The target is the rRNA maturation RNase YbeY from Chlamydiifrater.

Target sequence: MKVFVSNRQKSVPISSQSVKRVVGFVIENLSVSTDFLYVHFVGERALAKLHSQLFNDPSLTDTITVPIDAPGEPCSPHVLGEIFIDPKAAQRYLSKKAKEITHEALYEEITRYLVHSILHLVGYDDIDPKDRKRMKTKENFYLSMLKEADLIIKA

Starting minibinder sequence: MSLSKEEKLEKIVEKLKESIAEKRAKIEEFLLERGIPPDSPEAQEIRMKVLHDMFDERIAQLLPELL

Here is the predicted structure of the unmutated complex.
């Protein structure tokens, strides 16, 4: 599997290698076979523009996830999908909850965004309340495992 | 209003998968024309490079440079 990571924003430093390790751990644990996965870190304006282009909806969002080949689909190369993340959205979210945002809390939340996006690519959704709860449970499971393994996204 | 976000996404993915299928077919034609065995490591390297270049070009069109 090749994980292509690009960082197209400057507000939040992102180690591409740490992102690749997170993806590798989660995909292996899910037992998903794929050749390509794309992860792009982008700014708020770029993500809103992309959201508008794809969905004709200028609403702000923290992530966009584009699934391509389903798990088990017989194609070569297999492309699981494209993930777009605004890591500053994690900072804005945490700022609403606390006066002070630690470095650890920020990068844990960015890692949660990545885990959430991967779960979407493999077929989880969060459309109704039951699915949202299942998604959140899976996010917490993976985030706990990643923290234990010291695999949180790093600057 | 006639299409949900999920339906819009499905449509985008459908068009993208059609483009990928066309590209895959052109790659296989190229391999045949060049006499490259389809189960060879070289064939797989070409498939991976060409398909990645397609995605790299797509990202450049979707995400113009940061300002």

Nothing was measured in the laboratory: all structures were computed, and each effect was judged from the predicted interface.

In the first trial, the K17W variant's predicted binding paralleled that of the reference, meaning the best design so far, here the starting one. In the binder's first helix, K17 had lain against target I68, hydrogen-bonded to its backbone and formed a salt bridge with target E73. Tryptophan gave these up for side-chain contact and a backbone hydrogen bond with target P67, while binder I20 reached target I68. The new contacts may have offset the losses, and K17 stayed.

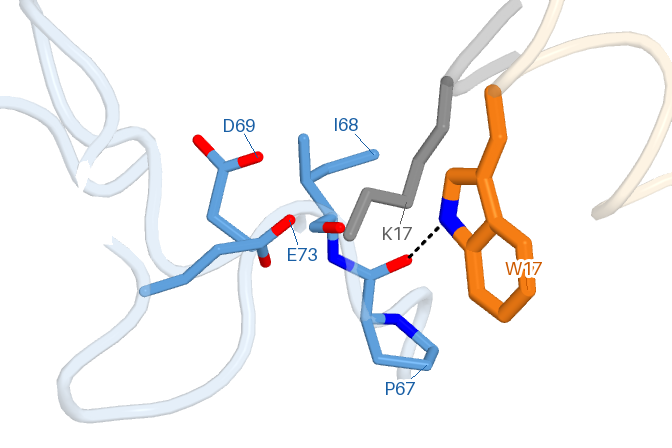
K17W near target P67, I68, D69 and E73, with the old side chain gray, the new one orange and the target's residues blue. Here and below, any dashes link polar atoms that lie close in one sampled model; the description keeps to bonds found in a majority of the models.

The second trial suggested that R58M may render the binder less potent than the reference. From the second helix, R58 had rested against target E82, a strand residue, and paired with its charge. Uncharged methionine found no stable partner, so the missing salt bridge was the likely cost. The replacement was dropped.

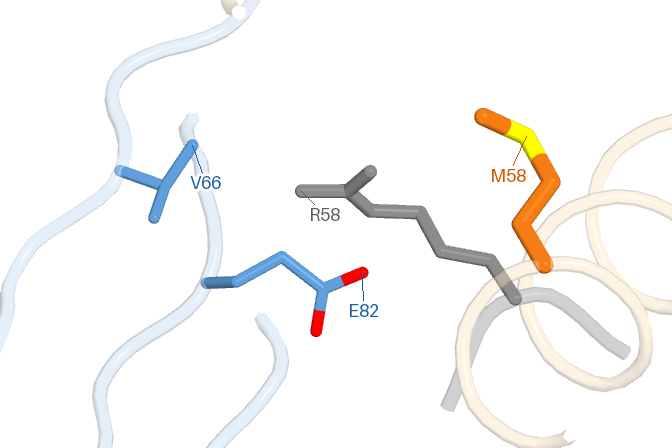
R58M with target V66 and E82.

Against the reference, R58H/L63K was predicted to leave a far poorer binder in the third trial. Histidine, shorter than arginine and mostly neutral, only grazed target E82. In the loop after the second helix, L63 had touched target A46 and F84, whereas lysine brought its positive charge close to target R8. A lost salt bridge, lost nonpolar contact and repulsion could all have contributed. Neither replacement was kept.

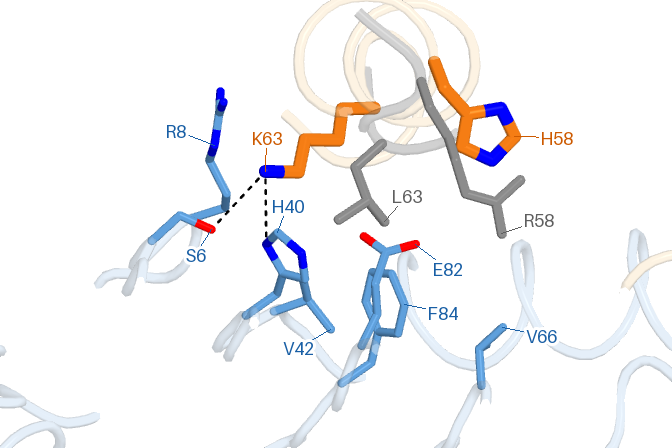
R58H/L63K among target R8, H40, V42, E82 and F84.

Carrying M48I/L63Y in the fourth trial, the binder was impaired in modelled binding relative to the reference. M48, in the second helix, had spanned target K2, F36 and P77, but isoleucine, which branches close to the backbone, reached only F36. Tyrosine at 63 kept target F84 and exchanged A46 for L50. The reduced reach at 48 was a plausible cause, although the tyrosine could have been responsible too, and both were discarded.

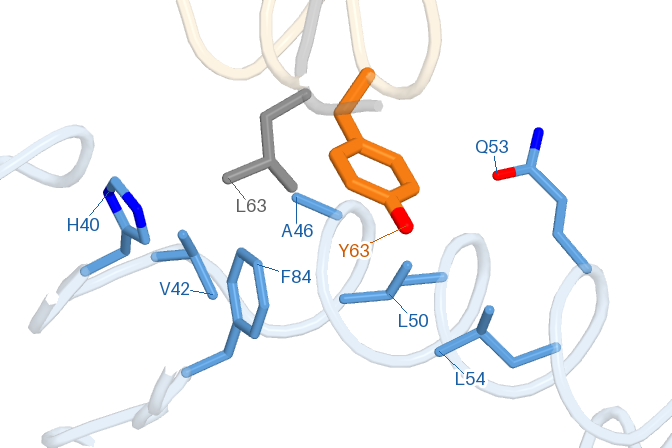
L63Y beside target A46, L50 and F84.

The fifth trial's change was K5I, and the predicted hold on the target was neither tighter nor looser than the reference's. Early in the first helix, K5 had made a hydrogen bond to target H51 and a salt bridge with D57. Isoleucine simply leaned on target F55 and D57. The polar links seemed replaceable, perhaps because exposed ones compete with water. With no gain, K5 remained.

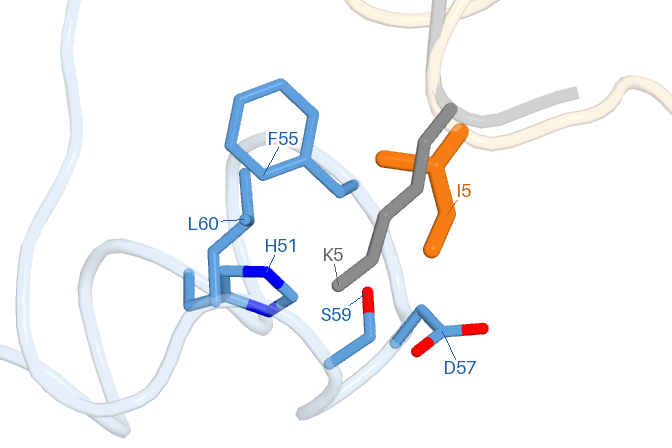
K5I near target H51, F55 and D57.

Taken alone, the H52L variant of the sixth trial was expected to bind far less tightly than the reference. H52, in the second helix, had sat on the target's aromatic strand residues F4, F36 and Y38, hydrogen-bonding to Y38. Leucine touched the same rings without that bond, and contacts slipped elsewhere, including binder L63's with target F84. A purely nonpolar side chain may have suited this spot poorly despite the aromatic surroundings. It was rejected.

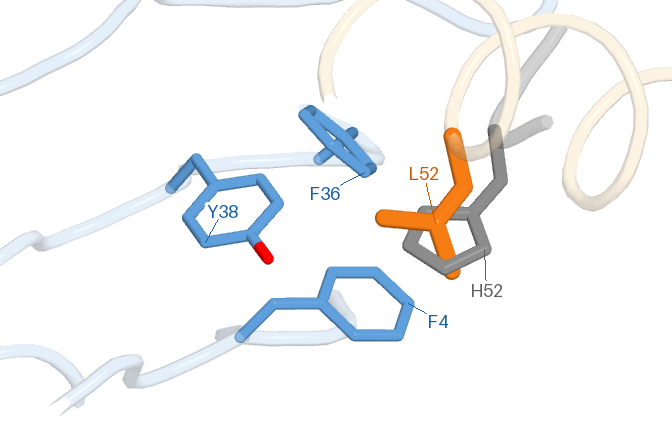
H52L against target F4, F36 and Y38.

In the seventh trial, the L9F variant outperformed the reference in predicted binding. L9, in the first helix, had contacted target F55 and P67, and phenylalanine kept both while extending to L54. The larger ring probably filled this nonpolar patch more completely, outweighing losses such as binder I12's contact with target F55. The L9F design became the reference.

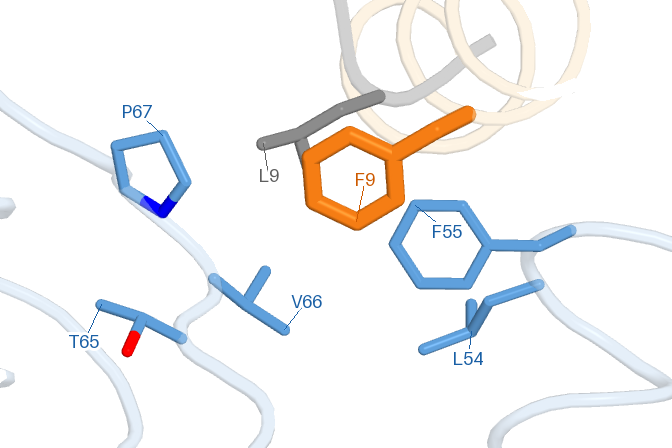
L9F with target L54, F55, V66 and P67.

The eighth trial's prediction was that F55Y may render the binder far less potent than the new reference. The binder's own F55, in the second helix, had nestled among target Y38, I68, V79 and E82. Tyrosine lost I68 and gained no hydrogen bond to the target. Its hydroxyl may have crowded the site or been shielded from water without a partner, and phenylalanine was retained.

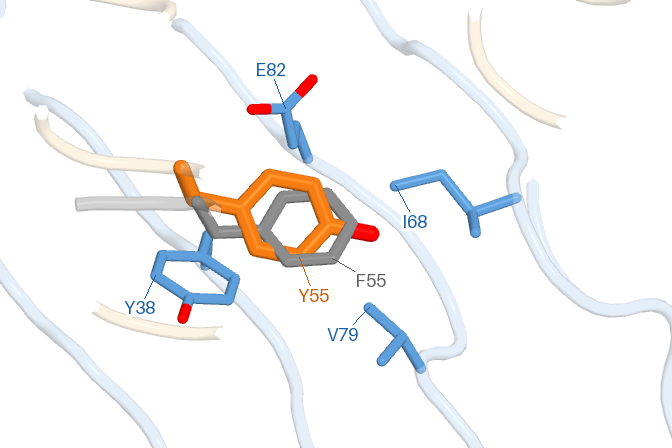
Binder F55Y amid target Y38, I68, V79 and E82.

Against the reference, M48L/H52K was predicted to make a better binder in the ninth trial. M48 had by then touched only target F36 and P77, and leucine added K2 and D35. Lysine at 52 stayed on target F4, F36 and Y38 but lacked the histidine's hydrogen bond, so losing that bond was unlikely to be the whole explanation for H52L. Unlike leucine, lysine can lay a long chain across aromatic rings while offering them, or water, a charged tip. Binder K8 also gained hydrogen bonds to target N56 and the Q53 backbone. Neither replacement could be credited separately, and both joined L9F in the reference.

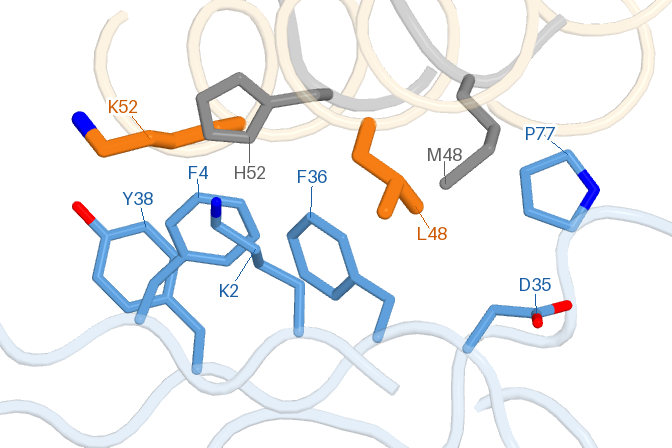
M48L/H52K over target K2, F4, D35, F36, Y38 and P77.

Carrying S2K in the tenth trial, the binder was unchanged in computed binding relative to the reference. Neither serine nor lysine in this N-terminal loop made lasting contact with the target, which presumably left the added charge nothing to act on. S2 stayed.

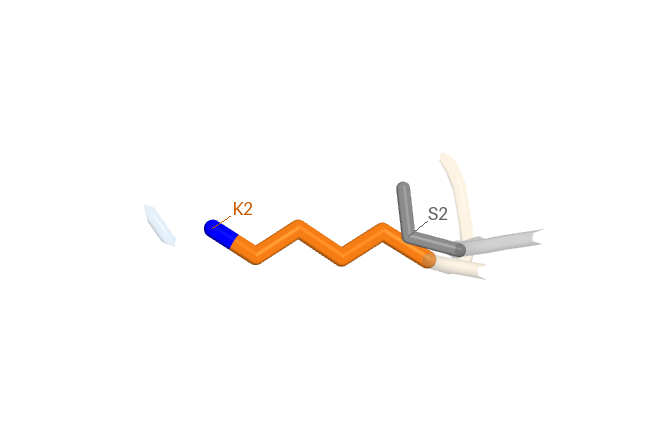
S2K, with no target residue close enough to be drawn.

The eleventh trial's change was R24F/F55N, and the predicted hold was far looser than the reference's. R24, in the first helix, had formed a salt bridge with target D69, hydrogen-bonded to the P77 backbone and touched C75 and P77. Phenylalanine could supply neither polar link, and small, polar asparagine seemed a poor substitute for the binder's enclosed F55 ring. The variant could not be placed reliably on the target, so these explanations rested on the old contacts only. Both replacements were dropped.

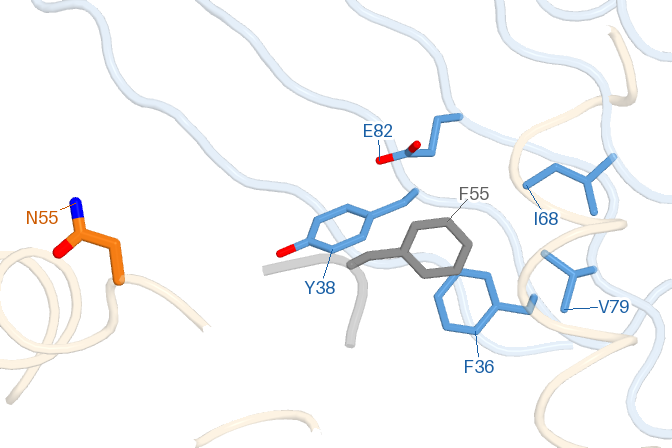
Binder F55N, laid onto the earlier design's pose, with target F36, Y38, I68, V79 and E82.

Taken alone, the K5S variant of the twelfth trial might well bind as tightly as the reference, according to the prediction. Serine gave up the salt bridge with target D57, stayed against target F55 and hydrogen-bonded to its backbone. As with K5I, the position appeared tolerant, and the reference stood.

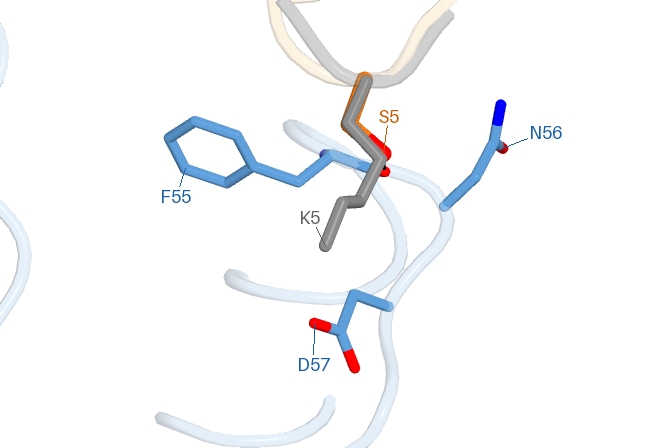
K5S beside target F55, N56 and D57.

In the thirteenth trial, the I59T variant's modelled binding paralleled the reference's. I59, late in the second helix, had lain against target F84, while the smaller, more polar threonine merely brushed target H40 and E82. The F84 contact apparently added little at this position. The replacement was not adopted.

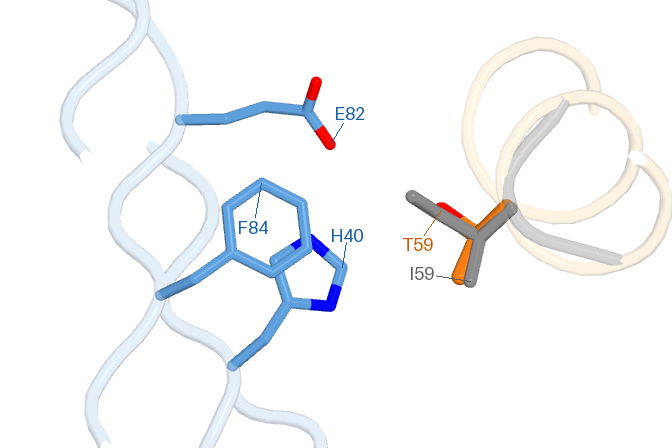
I59T near target H40, E82 and F84.

The fourteenth trial indicated that R24F may render the binder less potent than the reference. The ring still touched target P77, but the D69 salt bridge, the backbone hydrogen bond and the C75 contact were gone. This target loop seemed to prefer a positive hydrogen-bond donor. The decline was smaller than with R24F/F55N, implying that F55N had added harm of its own. R24 was kept.

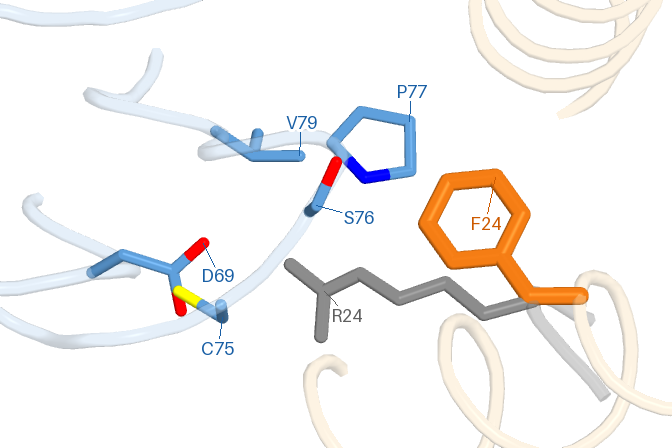
R24F by target D69, C75 and P77.

Against the reference, L16F/L48I was predicted to leave a poorer binder in the fifteenth trial. In the first helix, phenylalanine at 16 met target I68 just as leucine had. Isoleucine at 48 kept target K2, F36 and P77 and traded D35 for F4, while binder K17 lost its salt bridge with target E73. These shifts did not clearly explain the result. Isoleucine at 48 had again appeared in a declining pair, but was never tested alone. Both leucines stayed.

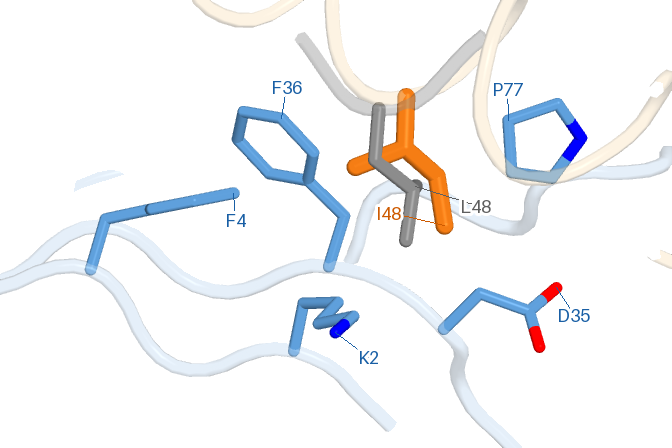
L48I with target K2, F4, D35, F36 and P77.

Carrying R24K/L51I in the sixteenth trial, the binder was unchanged in expected binding relative to the reference. Lysine preserved the salt bridge with target D69 and the hydrogen bond to the P77 backbone, supporting the idea that these mattered more than arginine's shape. In the second helix, isoleucine at 51 kept target F36 and swapped P77 for V79. The pair was not carried forward.

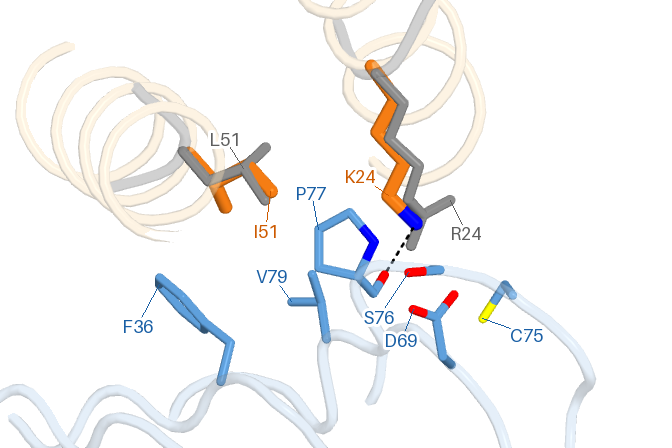
R24K/L51I near target F36, D69, P77 and V79.

The seventeenth trial's change was L51I by itself, and the predicted hold was neither tighter nor looser than the reference's. Isoleucine retained target F36 and lost P77, and binder F55 drew away from target I68. Either aliphatic side chain seemed adequate, and L51 remained. Since the I68 contact went without evident cost here, its loss probably did not account for the F55Y result on its own.

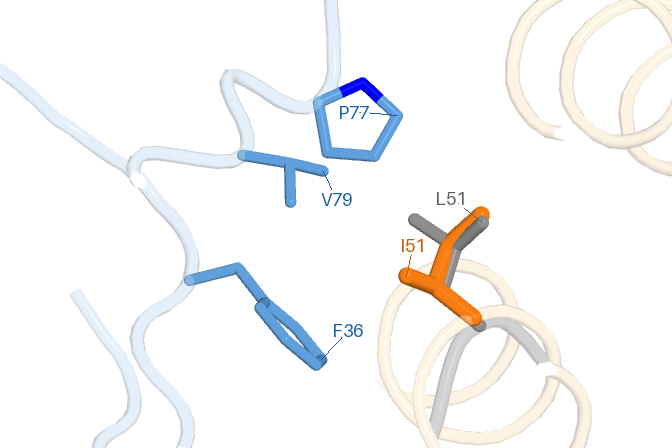
L51I with target F36, P77 and V79.

Taken alone, the K8T variant of the eighteenth trial was expected to bind about as tightly as the reference. From the first helix, K8 had touched target L54 and hydrogen-bonded to N56 and the Q53 backbone, whereas threonine only skimmed L54. Those bonds therefore seemed dispensable and an unlikely source of the ninth trial's gain. The reference was unchanged.

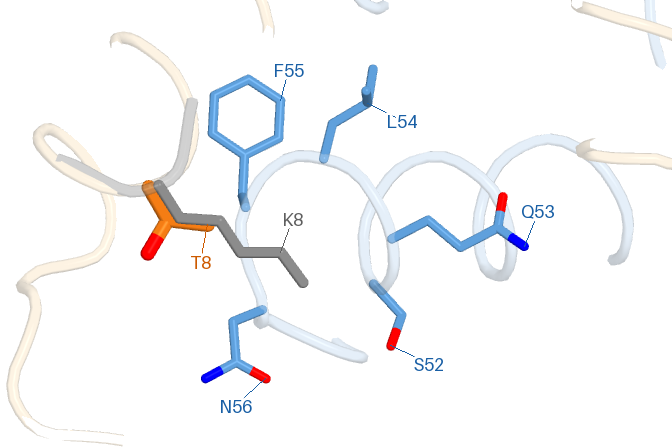
K8T beside target Q53, L54 and N56.

The best design overall was L9F/M48L/H52K, with a confidently modelled interface and far better predicted binding than the starting design.

Final sequence: MSLSKEEKFEKIVEKLKESIAEKRAKIEEFLLERGIPPDSPEAQEIRLKVLKDMFDERIAQLLPELL

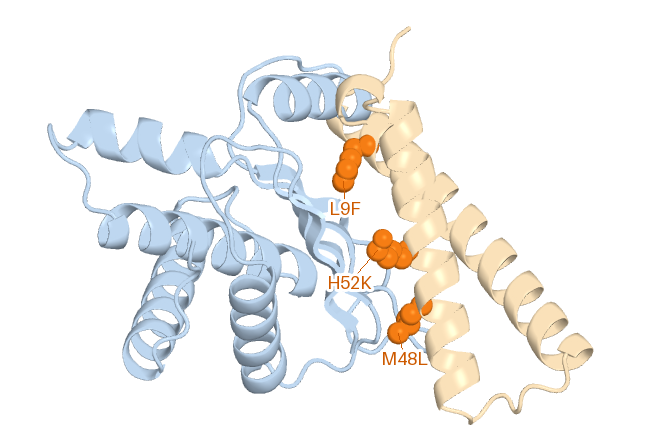
The whole final complex, with the target pale blue, the binder pale orange and the side chains that differ from the start as orange spheres.

For this target, the predictions favored nonpolar packing flanked by well-placed positive charges. They favored phenylalanine at binder position 9, against target L54, F55 and P67, and at binder position 55, among target Y38, I68 and V79. Over the target's F4, F36 and Y38, they preferred leucine at 48 together with lysine at 52. They also favored arginine or lysine at 24 for target D69 and the P77 backbone, and arginine at 58 for target E82. Binder positions 2, 5, 8, 17, 51 and 59 tolerated the replacements tried, without gain.

The predictions argued against tyrosine or asparagine at binder position 55, leucine at 52, and removing the charge at 24 or 58. Isoleucine at 48, phenylalanine at 16 and lysine or tyrosine at 63 were disfavored less certainly, having been tried only in pairs.